Designing an antibody Fv against ribosome hibernation promoting factor

The target was ribosome hibernation promoting factor from a Gammaproteobacteria bacterium.

Target sequence: MQLDITGKHVDINERLRSNIKKKLSRIERHYDQITTVRMILSVDKIQYRAEATVHVNGNELFADTRAPDILSAIDSLVNKLDRQVIKHKEKSTRHRDRAAHR

Starting Fv: VH: QVQLQESGPGLVKPSETLSVTCTVSGGSISSHKYSWGWIRQPPGKGLEWIGSIGSFGITHYNPSLKSRVTISVDTSKNQFSLKLSSVTAADTAVYYCARLKVTFDPRNPDNSSIYILHWGQGTLVTVSS VL: DIQMTQSPSTLSASVGDSVTITCRASQSIGSAVAWYQQKPGKAPKLLIYKASNLQSGVPSRFSGSGSGTEFTLTISSLQPDDFATYYCQQGYSLPLTFGQGTKLEIK

Predicted structure:
């Protein structure tokens, strides 16, 4: 998995990058076909926005969140992505099962 | 009860770096629920926000001071510090450290607000030859 | 930057009076205003946050109101301890900015 993190008015340091990578590893346990994650962390007025595009086997998943602090924004984003990856995995499993029975 | 206490030299020469440290007691500086900031007040004048530091060491600085300001955290000492470089007489002020809080409305994010929940006692820093 | 303009700059009143201090924002800021009290030689103290919420431990004779661009701090039945300087502060966007202050003096 390739992780690209961009900051808009937020300086991305190694401590923050390491925390994000650790949290995304949970998603990789559920689904190993993630190729890239592009994440943007920004501040708008006084709140943080975390958004990500996840590339999986030719598909693209997107989520974003807002929170009063960057940790809460990232946690909420990772939880949303995890749910979307699980949902995507379930669709792929049903399509393979239908193809195998034909 | 959270308490904030400033410390540092009270006198700084022009062109040098002003340095103030804030010691936090009664609470952890590592909590992601709060940011930690600096505000200054020139003698007999109003209040100016300098900047803040939050989770993961993410900083925000007043654009009027941005190139001269550094705010940092020492979690092992439960302290955060201000450095202001290239000072002049205009930087003479009482320096307050602060604990900042955000009220957040998830249904209407534009209804959020930052305010200063706790102030340190303040320390006067004089810039003089 | 959002400018906060307080009025009046100085206010004279007697113990037992009720007074109102006004703060005007240069743009709409919802309810993102806090009010602070500062006595000479002391740090400011939070009174009101988010325009109308009374901070714990602050006497109920302090109240705040307003939204958008106009905000007020009202002090009913003034006590001797209330003679101080008062600041409003917008917390809507960075940089945080303060009004210039209102000095409340004994008449």
């Amino acid at each position: 998995m390739q992780l690209d993190i961009t900051g808009k008015h937020v300086d991305i340091n190694e401590r923050l990058r390491s925390n994000i990578k650790k949290k995304l590893s949970r998603i990789e346990r559920h689904y190993d076909q993630i190729t890239t994650v592009r994440m943007i962390l920004s501040v708008d007025k006084i709140q943080y926005r975390a958004e990500a595009t996840v590339h999986v086997n030719g598909n693209e998943l997107f989520a974003d969140t807002r929170a009063p602090d960057i940790l809460s924004a990232i946690d909420s984003l990772v939880n949303k992505l995890d749910r979307q990856v699980i949902k995507h995995k379930e669709k792929s499993t049903r399509h393979r099962d239908r193809a195998a029975h034909r | 009860q959270v308490q904030l206490q400033e410390s540092g030299p009270g006198l700084v020469k022009p062109s040098e770096t002003l340095s103030v440290t804030c010691t936090v007691s009664g609470g952890s500086i590592s909590s992601h629920k709060y940011s930690w900031g600096w505000i200054r007040q020139p003698p007999g004048k109003g209040l100016e926000w300098i900047g803040s530091i939050g989770s993961f060491g993410i900083t925000h600085y007043n654009p009027s001071l941005k190139s001269r300001v550094t705010i940092s955290v020492d979690t092992s000492k439960n302290q955060f510090s201000l450095k202001l470089s290239s000072v002049t007489a205009a930087d003479t002020a009482v320096y307050y450290c602060a604990r900042l809080k955000v009220t957040f409305d998830p249904r209407n994010p534009d209804n959020s607000s930052i305010y200063i929940l706790h102030w340190g006692q303040g320390t006067l820093v004089t810039v003089s030859s | 930057d959002i400018q906060m303009t307080q009025s009046p700059s100085t206010l004279s009143a007697s113990v037992g009076d009720s007074v109102t201090i006004t703060c005007r924002a240069s743009q709409s800021i919802g309810s993102a205003v806090a009010w602070y009290q500062q006595k000479p030689g002391k740090a400011p103290k939070l009174l009101i946050y988010k325009a109308s919420n009374l901070q714990s431990g602050v006497p109920s004779r302090f109240s705040g109101s307003g939204s958008g661009t106009e905000f007020t701090l009202t002090i009913s039945s003034l006590q001797p301890d209330d003679f101080a300087t008062y600041y409003c502060q917008q917390g809507y966007s960075l940089p945080l900015t303060f009004g210039q202050g209102t000095k409340l003096e004994i008449k």

Every structure and outcome described here was predicted by computation, and none was measured.

The first candidate changed H:histidine 60 to valine and L:glycine 91 to tyrosine (H: and L: mark the Fv's heavy and light chains, target residues have no prefix, and each chain is numbered sequentially). Computed binding went down sharply. H:His60 had rested against Val43 and hydrogen bonded to Tyr48, while L:Gly91 had grazed Ile46. The altered Fv could not be placed reliably on the target, so the cause was unclear. The starting design remained the incumbent, the best so far.

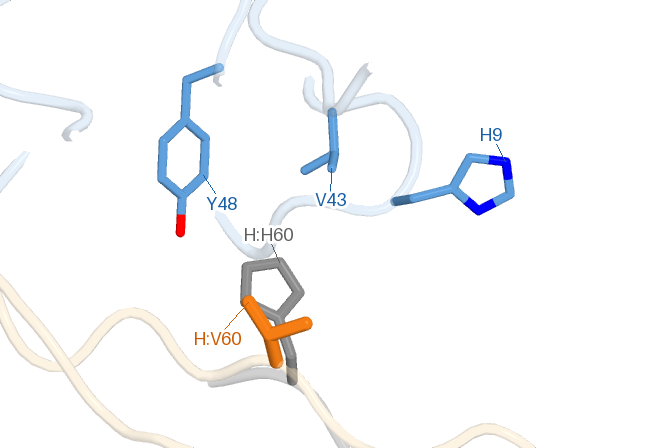
H:histidine 60 to valine, with the old side chain gray, the new one orange, and target His9, Val43 and Tyr48 blue. Only one of the repeated predictions is pictured each time, with dashes for its possible hydrogen bonds; only those that persist from model to model count as bonds in the text.

Changing H:histidine 60 to tyrosine and L:serine 93 to isoleucine also sent computed binding far down. H:Tyr60 still met Val43 but lost the hydrogen bond to Tyr48, whereas L:Ile93 lay against Lys45 as serine had. The lost bond may have mattered, though either replacement could have been responsible.

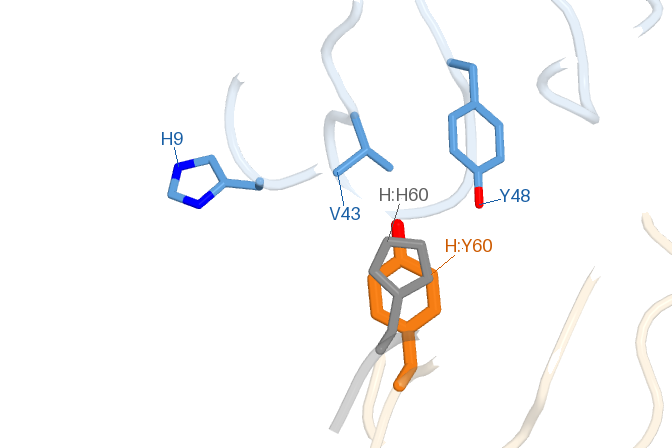
H:histidine 60 to tyrosine, beside target His9, Val43 and Tyr48.

The next candidate took H:isoleucine 58 to leucine and L:tyrosine 92 to phenylalanine. Computed binding held about level, and the incumbent stayed. H:Leu58 kept Val10 and Ile70 and added Tyr48. L:Phe92 still touched Lys45 but, lacking a hydroxyl, could not hydrogen bond to it. Gain and loss may have cancelled.

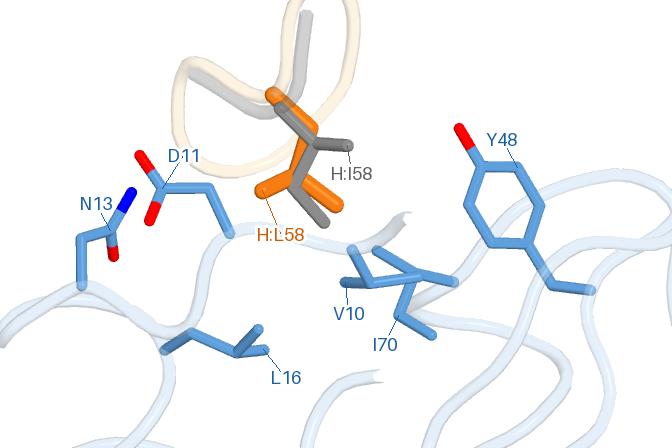
H:isoleucine 58 to leucine, with target residues including Val10, Tyr48 and Ile70.

When H:histidine 60 to phenylalanine was paired with H:isoleucine 114 to methionine, computed binding went up. H:Phe60 exchanged the hydrogen bond for packing against Tyr48 and retained Val43, suggesting that a nonpolar ring suited this patch. H:Met114 covered Ile46 as isoleucine had, and its share of the gain could not be separated. Both replacements entered the incumbent.

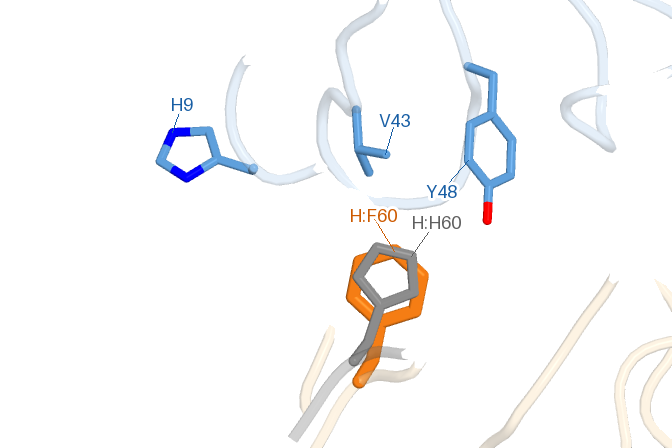
H:histidine 60 to phenylalanine, beside target His9, Val43 and Tyr48.

Changing H:phenylalanine 60 to glutamate and H:serine 112 to asparagine drove computed binding steeply down. H:Glu60 hydrogen bonded to Tyr48 but gave up the ring's packing there and on Val43, while H:Asn112 preserved contact with Ile46. The bond probably could not repay the cost of placing a charge against a largely nonpolar surface.

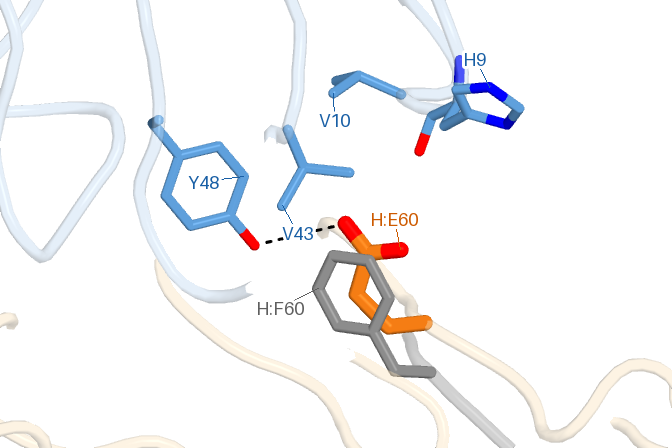
H:phenylalanine 60 to glutamate, near target His9, Val10, Val43 and Tyr48.

With H:serine 113 to lysine and L:leucine 94 to threonine, computed binding went down. Either residue at H:113 only brushed Ile46. L:Leu94 had sat firmly against that side chain, but the smaller, more polar threonine scarcely reached it or Lys45. Lost hydrophobic contact was the likely cost, although H:Ile58 gained contact with Tyr48.

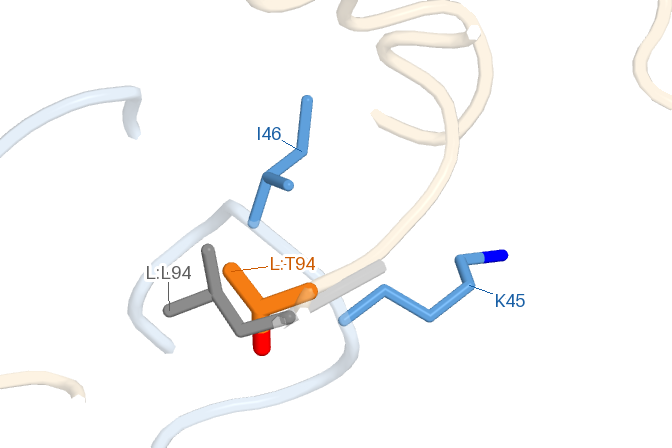
L:leucine 94 to threonine, beside target Lys45 and Ile46.

Another candidate combined H:histidine 32 to isoleucine with H:valine 102 to phenylalanine. Its computed binding went down markedly. H:Ile32 kept Leu71 but lost Asp69. H:Phe102 extended beyond Pro68 to Ile46 and Gln47, yet H:Phe56 lost Ile70 and H:Phe104 lost Arg66. The added bulk may have shifted the wider interface.

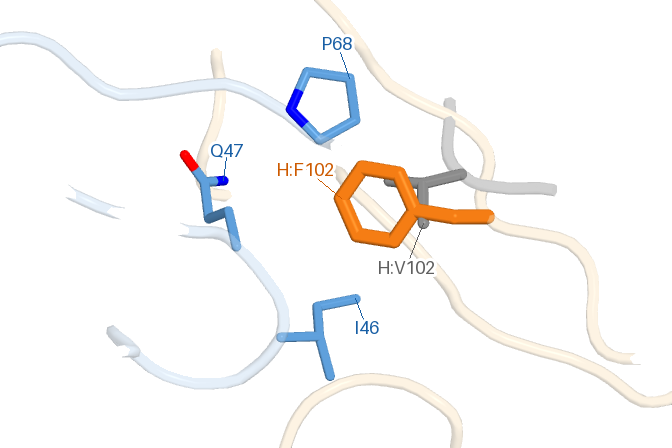
H:valine 102 to phenylalanine, near target Ile46, Gln47 and Pro68.

The replacements H:phenylalanine 56 to aspartate and L:tyrosine 92 to glycine took computed binding far down. H:Phe56 had nestled among Arg15, Leu16, Asn19, Ile70 and Leu71, with a backbone hydrogen bond to Asn13, and L:Tyr92 had held Lys45. No dependable bound arrangement emerged, plausibly because so much aromatic surface had been removed.

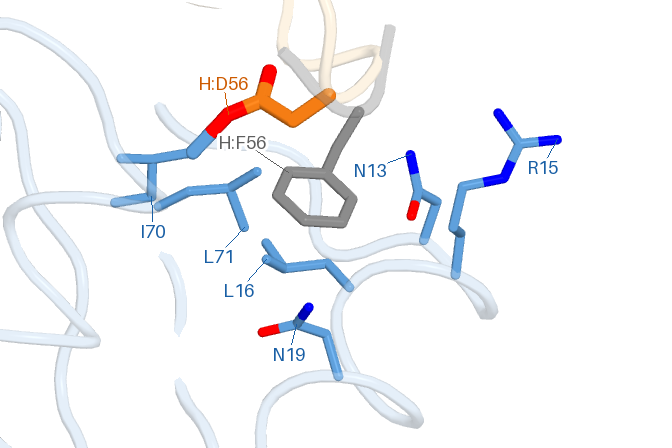
H:phenylalanine 56 to aspartate, among target Asn13, Arg15, Leu16, Asn19, Ile70 and Leu71.

Next came H:glycine 57 to aspartate and H:threonine 103 to valine, and computed binding went up. Glycine had hardly reached Arg15, whereas the carboxylate of H:Asp57 formed a salt bridge with it. H:103 had no stable target contact before or after, making the charge pair the likelier explanation, though an indirect effect of valine remained possible. This candidate became the incumbent.

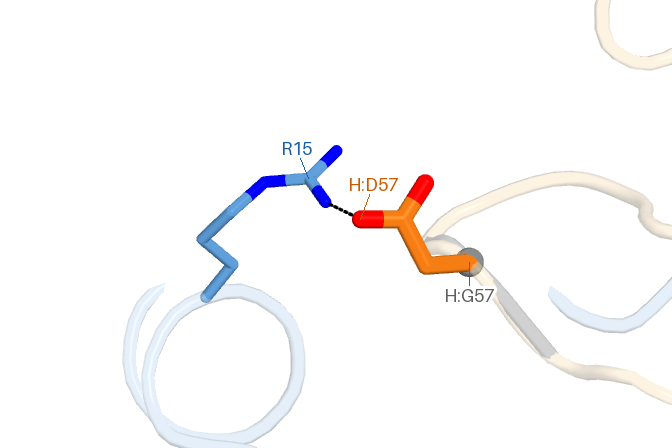
H:glycine 57 to aspartate, beside target Arg15.

Changing H:phenylalanine 56 to leucine and H:serine 112 to valine brought computed binding down sharply. Leucine retained most of the ring's neighbors but fell short of Ile70, and H:Pro109 lost a contact with Arg66. H:Val112 settled against Ile46 and Gln47, apparently too little to compensate.

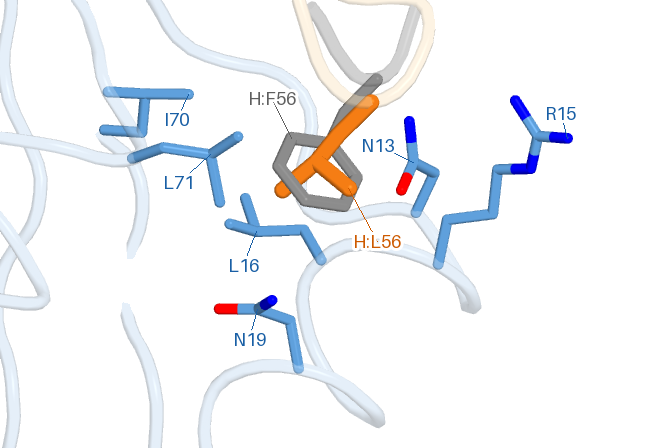
H:phenylalanine 56 to leucine, with target residues including Leu16, Ile70 and Leu71.

The pairing of H:glycine 54 to alanine with H:phenylalanine 60 to asparagine left computed binding essentially unchanged, and it was not adopted. H:Ala54 gained a glancing contact with Tyr48, while H:Asn60 only skimmed Val43 and Tyr48. The contacts did not explain why losing the ring was tolerated, although alanine may have offset a cost.

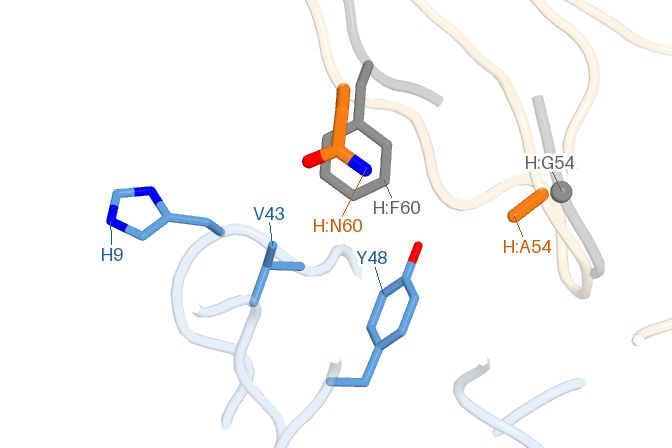
H:phenylalanine 60 to asparagine and H:glycine 54 to alanine, near target His9, Val43 and Tyr48.

When H:phenylalanine 56 to leucine was combined with H:phenylalanine 104 to tyrosine, computed binding went down. H:Leu56 again missed Ile70, as now did H:Ile58. H:Tyr104 traded packing on Arg66 for a hydrogen bond to its backbone, H:Pro109 lost Arg66, and H:Ser112 gained a hydrogen bond to Gln47. The new polar contacts seemed not to make up for the lost packing.

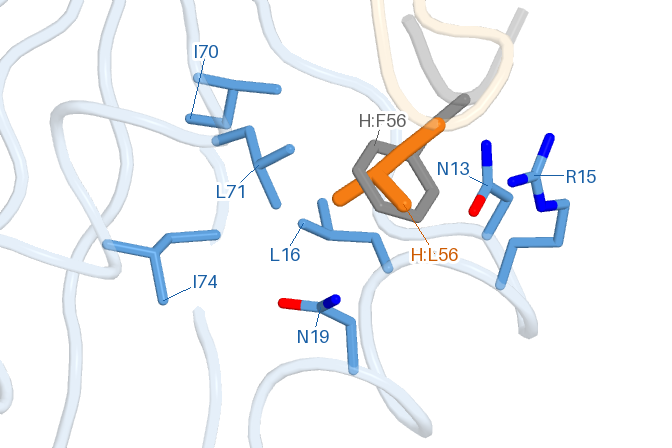
H:phenylalanine 56 to leucine, with target residues including Leu16, Ile70, Leu71 and Ile74.

A candidate carrying H:aspartate 57 to glycine and H:phenylalanine 104 to tryptophan roughly matched the incumbent in computed binding, without displacing it. The Arg15 salt bridge vanished, while H:Trp104 kept Gln47, Arg66, Ala67 and Pro68. Elsewhere, H:Asp110 gained a hydrogen bond to Gln47 and H:Pro109 lost Arg66. Either the larger ring and new bond compensated, or the bridge was worth little.

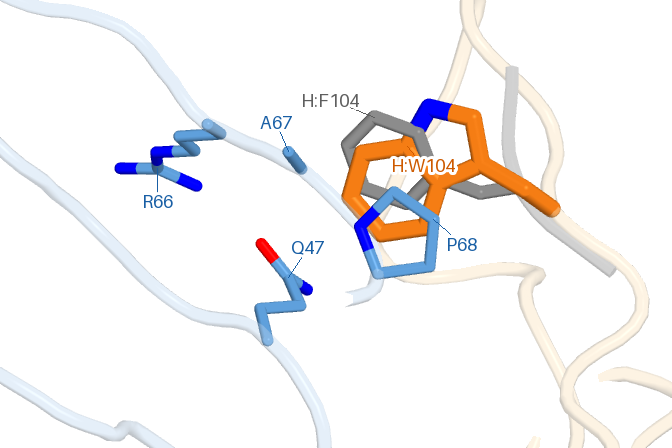
H:phenylalanine 104 to tryptophan, beside target Gln47, Arg66, Ala67 and Pro68.

With H:phenylalanine 56 to tryptophan and L:tyrosine 92 to phenylalanine, computed binding went down steeply. H:Trp56 lost Leu71 and the backbone bond to Asn13, H:Ile58 lost Val10, and L:Phe92 could not hydrogen bond to Lys45. Because L:Phe92 had appeared earlier in a neutral candidate, suspicion fell mainly on the bulky tryptophan.

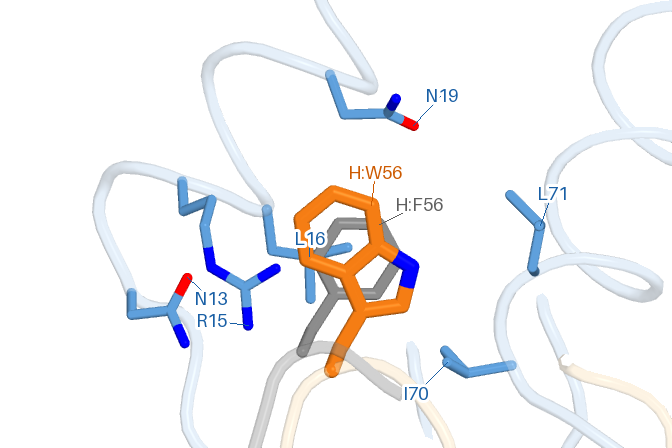
H:phenylalanine 56 to tryptophan, with target residues including Asn13, Ile70 and Leu71.

Changing H:aspartate 57 to methionine and H:phenylalanine 60 to isoleucine moved computed binding down. Uncharged H:Met57 made only faint contact with Arg15, and H:Ile60 touched Val43 without reaching Tyr48. Both the missing salt bridge and the missing aromatic contact could have contributed.

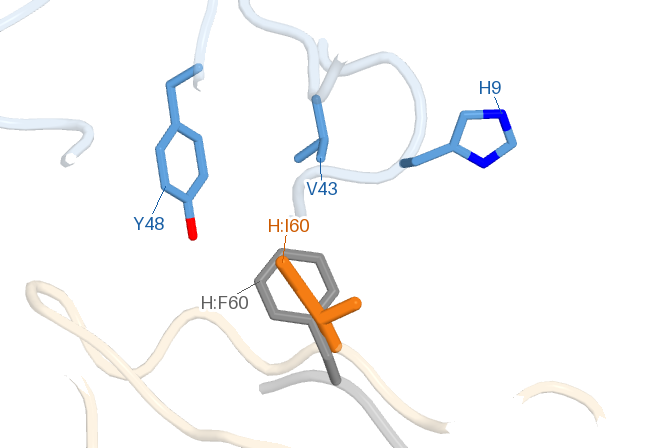
H:phenylalanine 60 to isoleucine, beside target His9, Val43 and Tyr48.

The following candidate changed H:serine 31 to aspartate and H:glycine 54 to alanine. Computed binding went up, and both replacements joined the incumbent. Contacts explained little, since H:31 had no persistent partner before or after and H:Ala54 merely grazed Tyr48. Alanine may have stiffened its loop, or aspartate may have acted through longer-range electrostatics.

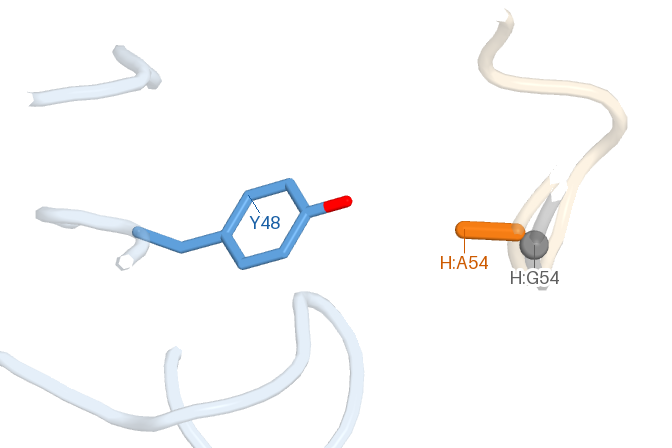
H:glycine 54 to alanine, near target Tyr48.

After H:phenylalanine 60 to leucine and H:proline 109 to arginine, computed binding went down. H:Leu60, like isoleucine, kept Val43 but lost Tyr48. H:Arg109 stayed against Arg66 but lacked proline's backbone hydrogen bond to Gln47, and H:Phe104 lost Arg66. Reduced packing and neighboring positive charges were both plausible costs.

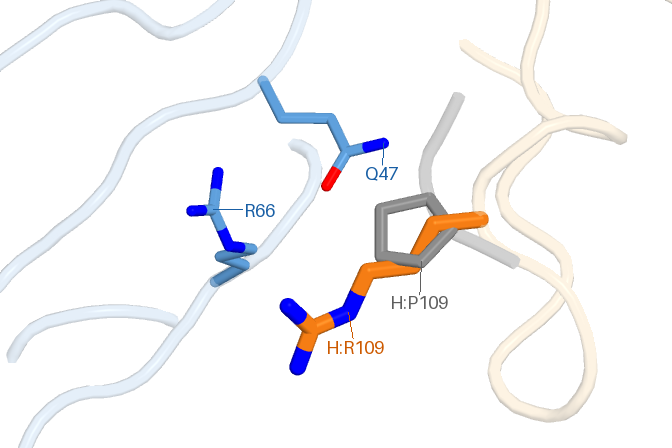
H:proline 109 to arginine, beside target Gln47 and Arg66.

Changing H:proline 109 to leucine and H:serine 113 to leucine left computed binding about where it was, so the incumbent stood. H:Leu109 kept Arg66 without the backbone bond to Gln47, and H:Leu113, like serine, scarcely met Ile46. That hydrogen bond therefore appeared dispensable.

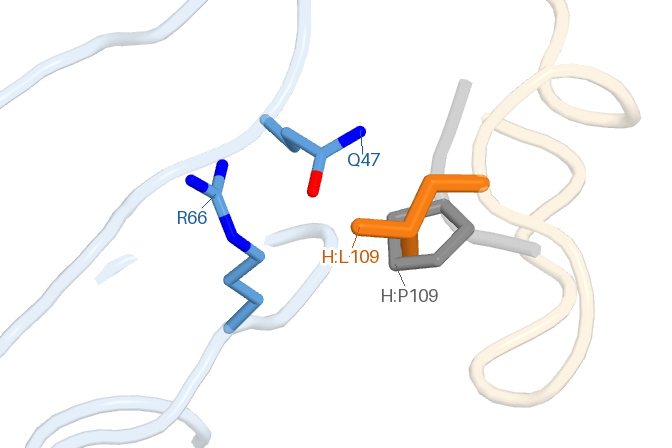
H:proline 109 to leucine, beside target Gln47 and Arg66.

The best design overall carried six replacements: H:serine 31 to aspartate, H:glycine 54 to alanine, H:glycine 57 to aspartate, H:histidine 60 to phenylalanine, H:threonine 103 to valine and H:isoleucine 114 to methionine. Its computed binding had gone far up from the start, and its interface was predicted with confidence.

Final Fv: VH: QVQLQESGPGLVKPSETLSVTCTVSGGSISDHKYSWGWIRQPPGKGLEWIGSIASFDITFYNPSLKSRVTISVDTSKNQFSLKLSSVTAADTAVYYCARLKVVFDPRNPDNSSMYILHWGQGTLVTVSS VL: DIQMTQSPSTLSASVGDSVTITCRASQSIGSAVAWYQQKPGKAPKLLIYKASNLQSGVPSRFSGSGSGTEFTLTISSLQPDDFATYYCQQGYSLPLTFGQGTKLEIK

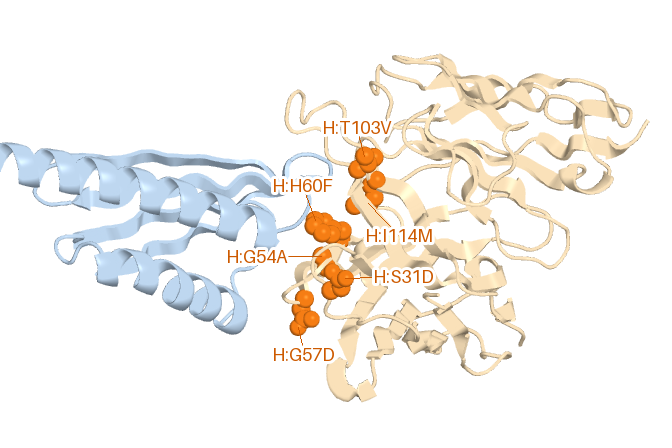
The final complex, with the target pale blue, the Fv pale orange and side chains differing from the start as orange spheres.

The predictions favored a binder built on well-fitted nonpolar contacts. The clearest preference was phenylalanine at H:56, against the helical surface around Leu16, Ile70 and Leu71. Phenylalanine also suited H:60, spanning Val43 and Tyr48, although asparagine was tolerated alongside H:Ala54. H:58 accepted isoleucine or leucine against Val10 and Ile70, and H:104 accepted phenylalanine or tryptophan over Gln47 and Arg66 to Pro68. Hydrophobic H:Val102, H:Met114 and L:Leu94 surrounded Ile46. Around this packing, the favored design paired H:Asp57 with Arg15, H:His32 with Asp69 and the never-varied H:Asp110 with Lys45, which also lay against L:Tyr92 and L:Ser93.

The predictions disfavored candidates with a smaller, larger or charged residue at H:56, with glutamate, tyrosine or an aliphatic side chain at H:60, with a bulky ring at H:102, or with a small polar residue at L:94. Because replacements always came in pairs, these preferences remained inferences, strongest where several candidates agreed.